User: The target is a bacterial KTSC domain-containing protein: MEKIRRWPIESSAVRTMGYDPESSTLEVEFSSGDVYRYYSVAPADVEALILADSKGTFINQVIKARYRFRQITG

The starting nanobody, numbered sequentially like the target, is: EVQLVESGGGLVQPGGSLTLSCAASGFTLSSYSMAWYRQAPGKKRELVAGILSSDFTVYMDSVKGRFTISRDNAKNSVYLQMNSLRAEDTAVYYCAAFMLSNPGRIYWGQGTLVTVSS

The two are predicted to dock like this:
Amino acid sequence: MEKIRRWPIESSAVRTMGYDPESSTLEVEFSSGDVYRYYSVAPADVEALILADSKGTFINQVIKARYRFRQITG
Amino acid sequence: EVQLVESGGGLVQPGGSLTLSCAASGFTLSSYSMAWYRQAPGKKRELVAGILSSDFTVYMDSVKGRFTISRDNAKNSVYLQMNSLRAEDTAVYYCAAFMLSNPGRIYWGQGTLVTVSS
Repeated sequence: MEKIRRWPIESSAVRTMGYDPESSTLEVEFSSGDVYRYYSVAPADVEALILADSKGTFINQVIKARYRFRQITG
Repeated sequence: EVQLVESGGGLVQPGGSLTLSCAASGFTLSSYSMAWYRQAPGKKRELVAGILSSDFTVYMDSVKGRFTISRDNAKNSVYLQMNSLRAEDTAVYYCAAFMLSNPGRIYWGQGTLVTVSS
């Protein structure tokens, strides 16, 4: 998918987040302004991320451990 | 209108059990991920248990083996069975709901108080 819509998220580490189910791509804008894409992400892991008390920790410990990712400009 | 209404809170002694209920209206529960959060006075709100739209469950470490989250789609309700309650479980418990297609919009109930005191 050429563009992934993002929504504001209540988190100290994550500013906005979006998921495209057709491409299974998670896109995250961090509070730093950096934007990352995570590929082939299972929907269940995105749901668990949304529930997590610390989204930054969940991304670092679960998402980055399971999925390929790339920094983009946003 | 999406509404979540919690019930079942109350005063219970340590070691006791309590069942919280969350009745949903204005949406089909099976399309949502649901969770119970809690907030004790002076503390941050924390995830207690979640049940994903796939029925996969997650629990915070301190409640594993004691609490069980479940969903009854026919009754459009989510439950939290709390066993072996401890004083540190005292908090206002909130039901929450969201869909993956709009992750920035979390719906919250008004909360139900659970007090665990000897």

All structures and binding effects discussed here are computed, not measured.

What does the nanobody replacement F98R do?

Advisor: It gives a large predicted loss. In CDR3, Phe98 rests against the target's helix at Glu47, Ile50 and Leu51, while the mutant has no reliable binding pose. Burying a long, charged side chain on this largely nonpolar patch is probably costly.

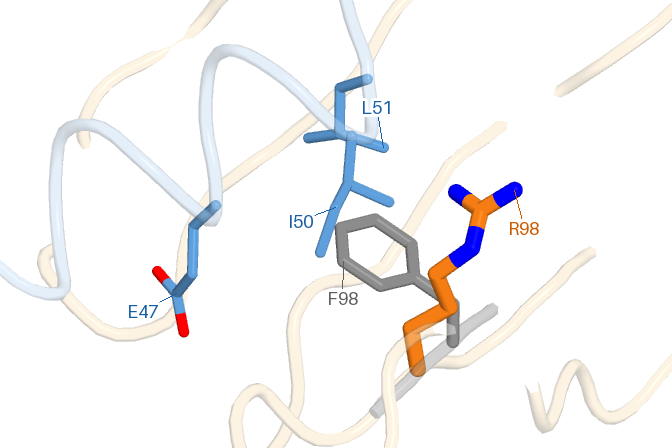
F98R beside target Glu47, Ile50 and Leu51, with the old side chain gray, the new one orange and target residues blue. Dashes in these pictures mark polar contacts in a single prediction; the text goes by what most predictions agree on, which may be fewer bonds.

User: What about P103L?

Advisor: It is predicted to be harmless but no better, so the starting design remains the reference for comparison. Leucine keeps this CDR3 proline's contacts with target Trp7 and Ile50 and also reaches Gly18, to no evident benefit.

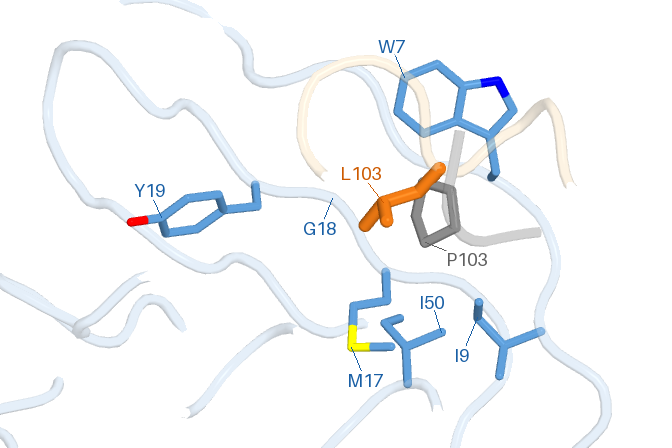
P103L near target Trp7, Gly18 and Ile50.

User: And M99T?

Advisor: This is a predicted gain, and the mutant becomes the reference. Neither methionine nor threonine at this CDR3 position touches the target consistently, so the contacts do not explain it.

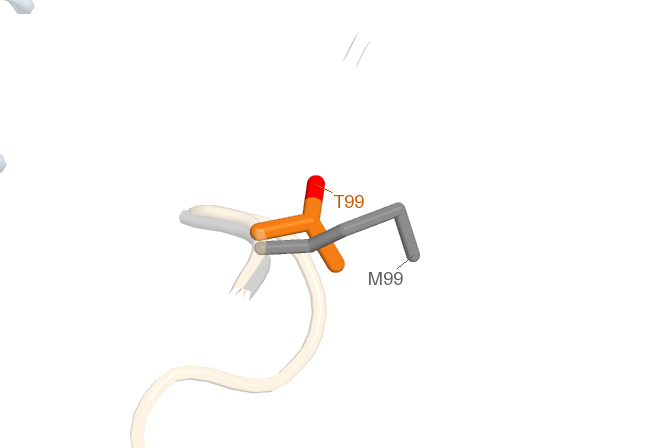
M99T, with no target residue close enough to show.

User: How do F98Y and S101H fare together?

Advisor: The mutant is expected to be a much weaker binder. In the reference, Phe98 lies on the target helix and Ser101, also in CDR3, only grazes target Trp7. The mutant cannot be placed with confidence. Tyrosine's added hydroxyl may fit poorly, but either replacement could be responsible.

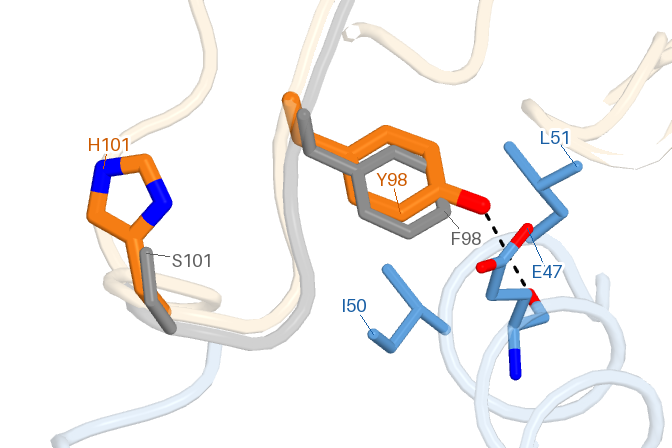
F98Y and S101H with target Glu47, Ile50 and Leu51.

User: What happens with F98V?

Advisor: It is predicted to be helpful and is carried forward. Valine gives up phenylalanine's contact with target Glu47 but keeps Ile50 and Leu51. Further along the loop, Asn102 now meets target Trp7, and Pro103 reaches target Met17. A smaller nonpolar side chain may let CDR3 settle more closely.

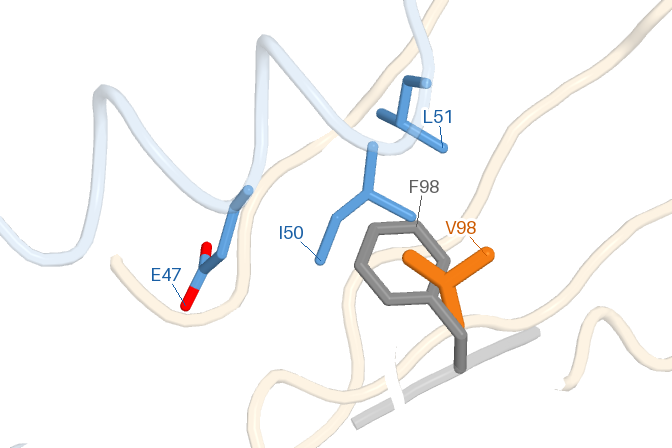
F98V beside target Glu47, Ile50 and Leu51.

User: And N102D?

Advisor: That brings a predicted loss. Aspartate touches target Trp7 as asparagine does, but the binder's Pro103 loses target Met17. Since the two side chains are similar in shape, the new charge or altered hydrogen bonding may shift the loop.

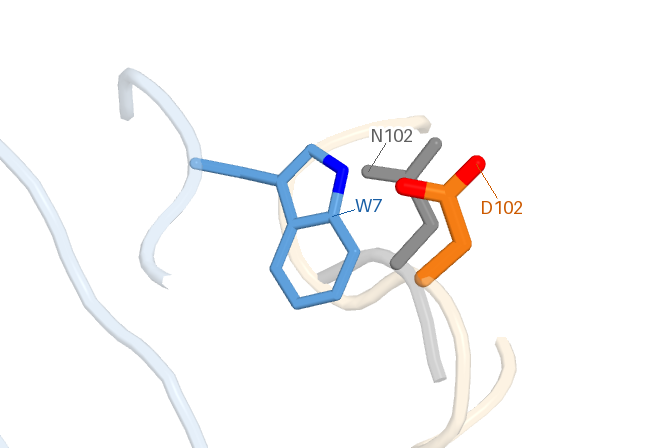
N102D next to target Trp7.

User: What about S53D with P103G?

Advisor: The pair is predicted to be very harmful. In the reference, Ser53 of CDR2 hydrogen-bonds to target Glu47 through both backbone and side chain, and Pro103 nestles against target Trp7, Met17 and Ile50. No dependable pose emerges for the mutant. Aspartate could repel Glu47 and glycine could loosen CDR3, but their effects cannot be separated.

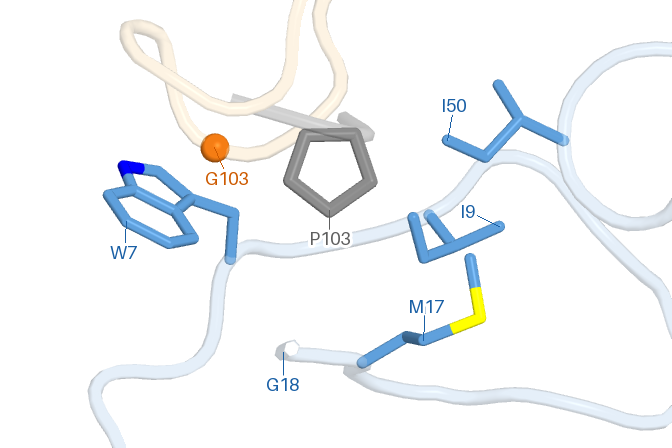
P103G, overlaid on the reference pose, near target Trp7, Met17 and Ile50.

User: What does S33N do?

Advisor: A large loss is predicted. Ser33 in CDR1 also hydrogen-bonds to target Glu47, and with asparagine the binder's placement becomes uncertain. Asparagine can form hydrogen bonds too, so its extra bulk is the likelier problem.

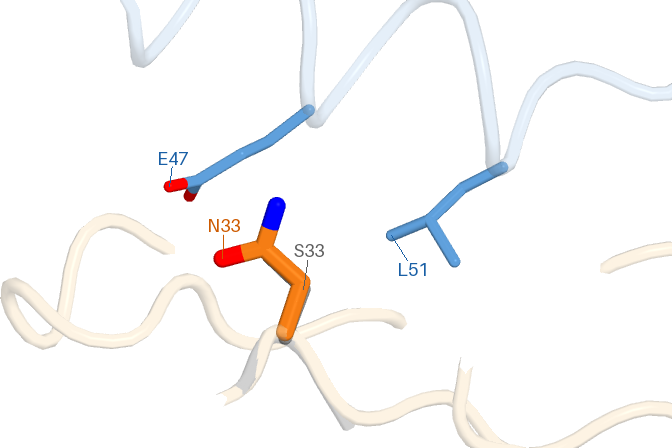
S33N, overlaid on the reference pose, beside target Glu47 and Leu51.

User: And V98Y?

Advisor: This mutant is expected to bind far more weakly. Valine's fit against target Ile50 and Leu51 gives way to an unreliable pose. The site accepts phenylalanine in the starting design, so tyrosine's hydroxyl probably adds length or polarity where little is tolerated.

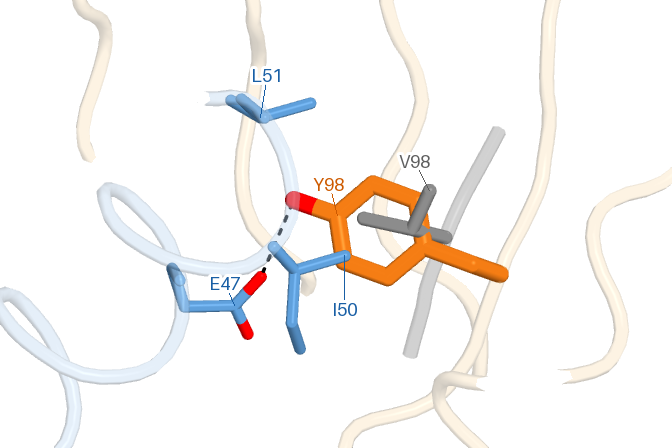
V98Y beside target Glu47, Ile50 and Leu51.

User: How about S33D plus S53Y?

Advisor: Together they cause a large predicted loss. Both serines hydrogen-bond to target Glu47, whereas the mutant finds no convincing pose. A like charge beside that glutamate, a bulky ring, or both may be to blame.

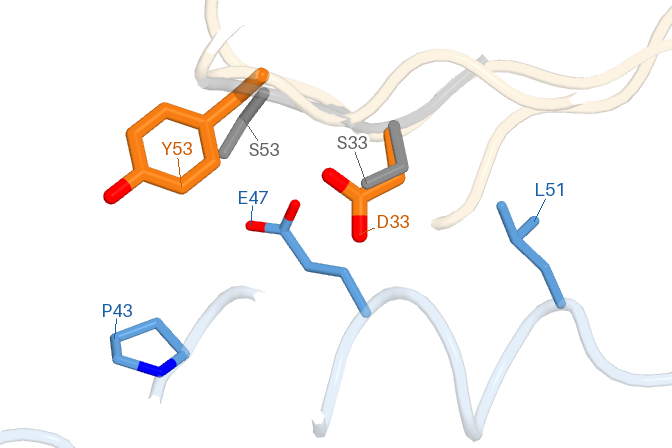
S33D and S53Y, overlaid on the reference pose, with target Pro43, Glu47 and Leu51.

User: What is the effect of G104D?

Advisor: It is predicted to be harmful. Gly104 in CDR3 only brushes target Trp7, Pro8 and Ile9. Aspartate leans on Trp7, but the binder's Asn102 loses that residue, and Pro103 loses target Met17. Adding a side chain here seems to displace its neighbours.

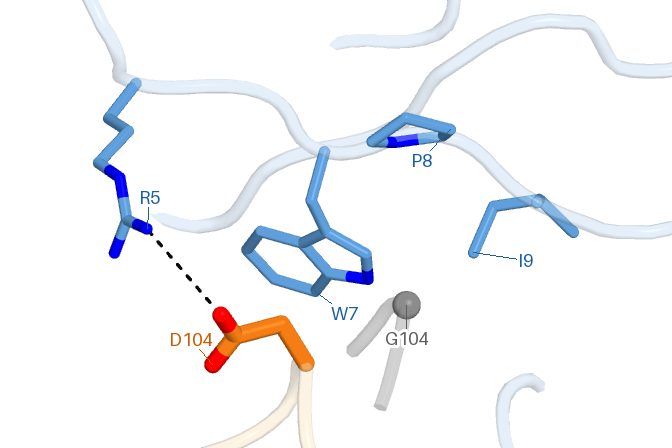
G104D near target Arg5, Trp7, Pro8 and Ile9.

User: And N102W?

Advisor: The expected result is a much weaker binder. Tryptophan lies against target Arg5 instead of Trp7, and the binder's Pro103 comes away from target Trp7, Met17 and Ile50. New packing of Ser33 against target Glu47 and Ile106 against target Ile50 apparently cannot make up for this.

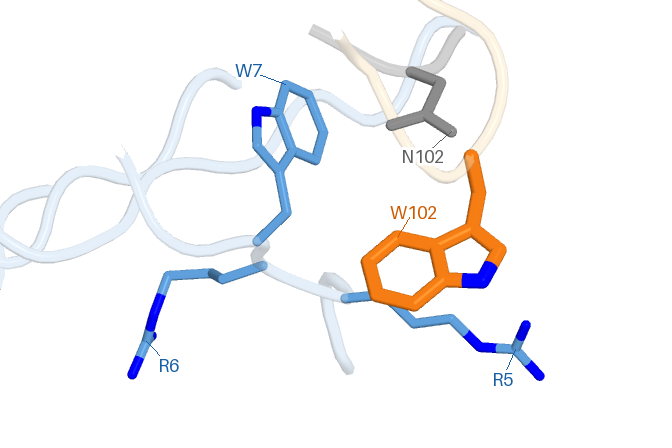
N102W near target Arg5, Arg6 and Trp7, with the reference overlaid on the mutant's pose.

User: What about N102K?

Advisor: It too gives a large predicted loss. Lysine drops the contact with target Trp7 and finds no lasting partner. Ser33 gains packing against target Glu47, but Pro103 loses target Met17 and Ile50, and Ala35 loses target Leu51. Compact, neutral asparagine may help keep the adjacent proline seated.

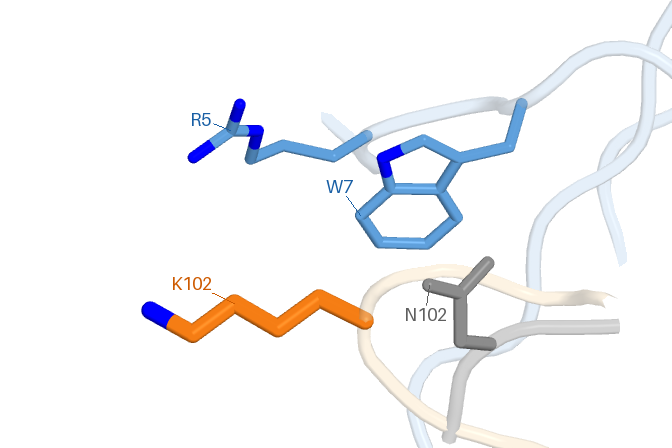
N102K near target Arg5 and Trp7, with the reference overlaid on the mutant's pose.

User: How does S53T fare?

Advisor: The mutant is expected to be a stronger binder and becomes the reference. Threonine preserves serine's backbone and side-chain hydrogen bonds to target Glu47 and also presses against it. The added methyl group probably improves the fit without sacrificing the hydroxyl.

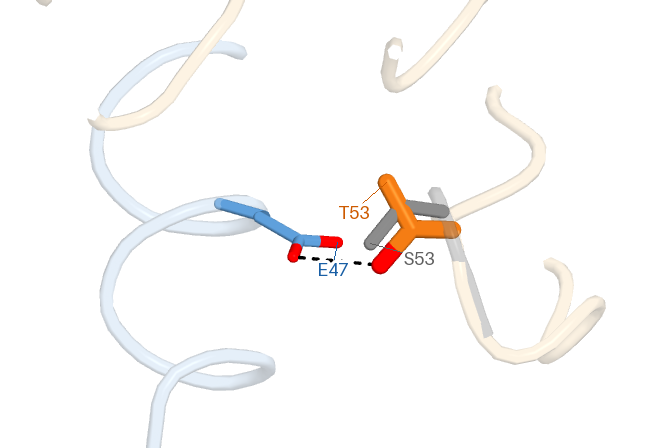
S53T beside target Glu47.

User: What does V98W do?

Advisor: It is predicted to be very harmful. Where valine sits against target Ile50 and Leu51, tryptophan leaves the binder without a trustworthy pose. Its double ring is probably too large for the space between CDR3 and the target helix.

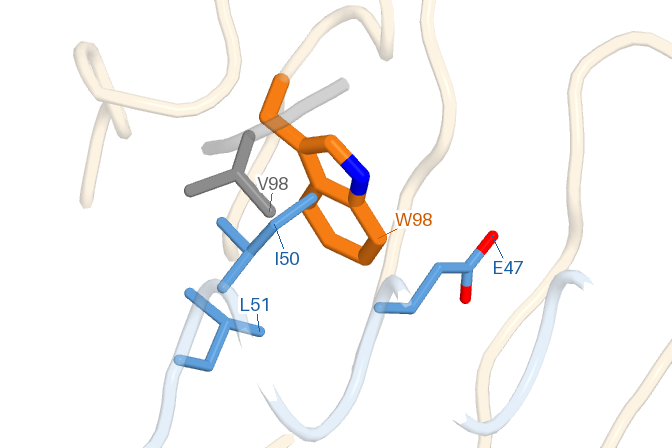
V98W beside target Glu47, Ile50 and Leu51.

User: And S33A with F56G?

Advisor: The pair yields a predicted gain, and both replacements are kept. Alanine trades serine's hydrogen bond to target Glu47 for packing against it, and framework Tyr37 gains packing against target Leu51. Position 56 in CDR2 has no consistent target contact before or after. The serine's hydrogen bond appears dispensable, though neither replacement can be credited alone.

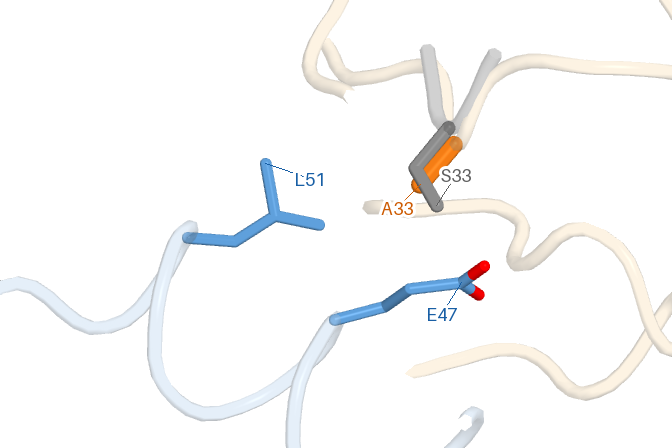
S33A beside target Glu47 and Leu51.

User: Which design comes out best?

Advisor: The last mutant, which carries S33A, S53T, F56G, F98V and M99T, is expected to be a far stronger binder than the starting nanobody, and its interface is modelled with confidence. Its sequence is: EVQLVESGGGLVQPGGSLTLSCAASGFTLSSYAMAWYRQAPGKKRELVAGILTSDGTVYMDSVKGRFTISRDNAKNSVYLQMNSLRAEDTAVYYCAAVTLSNPGRIYWGQGTLVTVSS

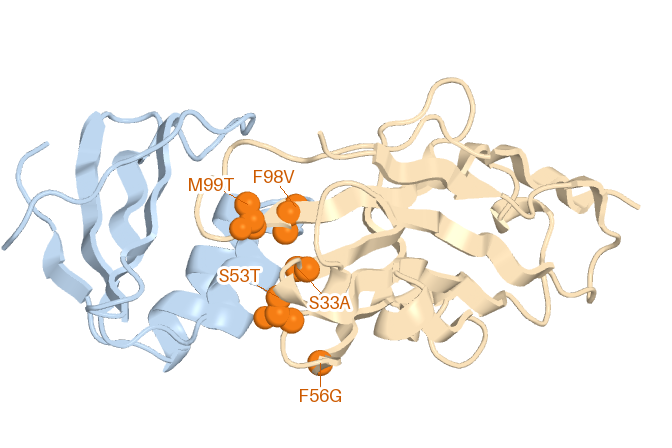
The final complex, with the target pale blue, the binder pale orange and the side chains that differ from the start as orange spheres.

User: What does this target want from a binder?

Advisor: The predictions favor a close, mostly nonpolar fit around target Glu47, Ile50 and Leu51. The binder's Val98 covers the latter two and does better than phenylalanine, while arginine, tyrosine and tryptophan are strongly disfavored there. Facing target Glu47, the preferred side chains are small and neutral: hydrogen-bonding threonine at binder position 53, and alanine or serine at 33. Asparagine at 33 is best avoided, and acidic side chains at either position are suspect, though they appear only in paired replacements. The binder's Ala35, Tyr37, Leu47, Leu52 and Leu100 also lie against this helix, but no mutant tests them.

Near target Trp7, the predictions favor compact, neutral Asn102, a nonpolar residue such as proline at 103, and Gly104. Charge or bulk at 102, or aspartate at 104, brings a predicted loss, apparently by drawing the binder's Pro103 away from part or all of its seat on target Trp7, Met17 and Ile50.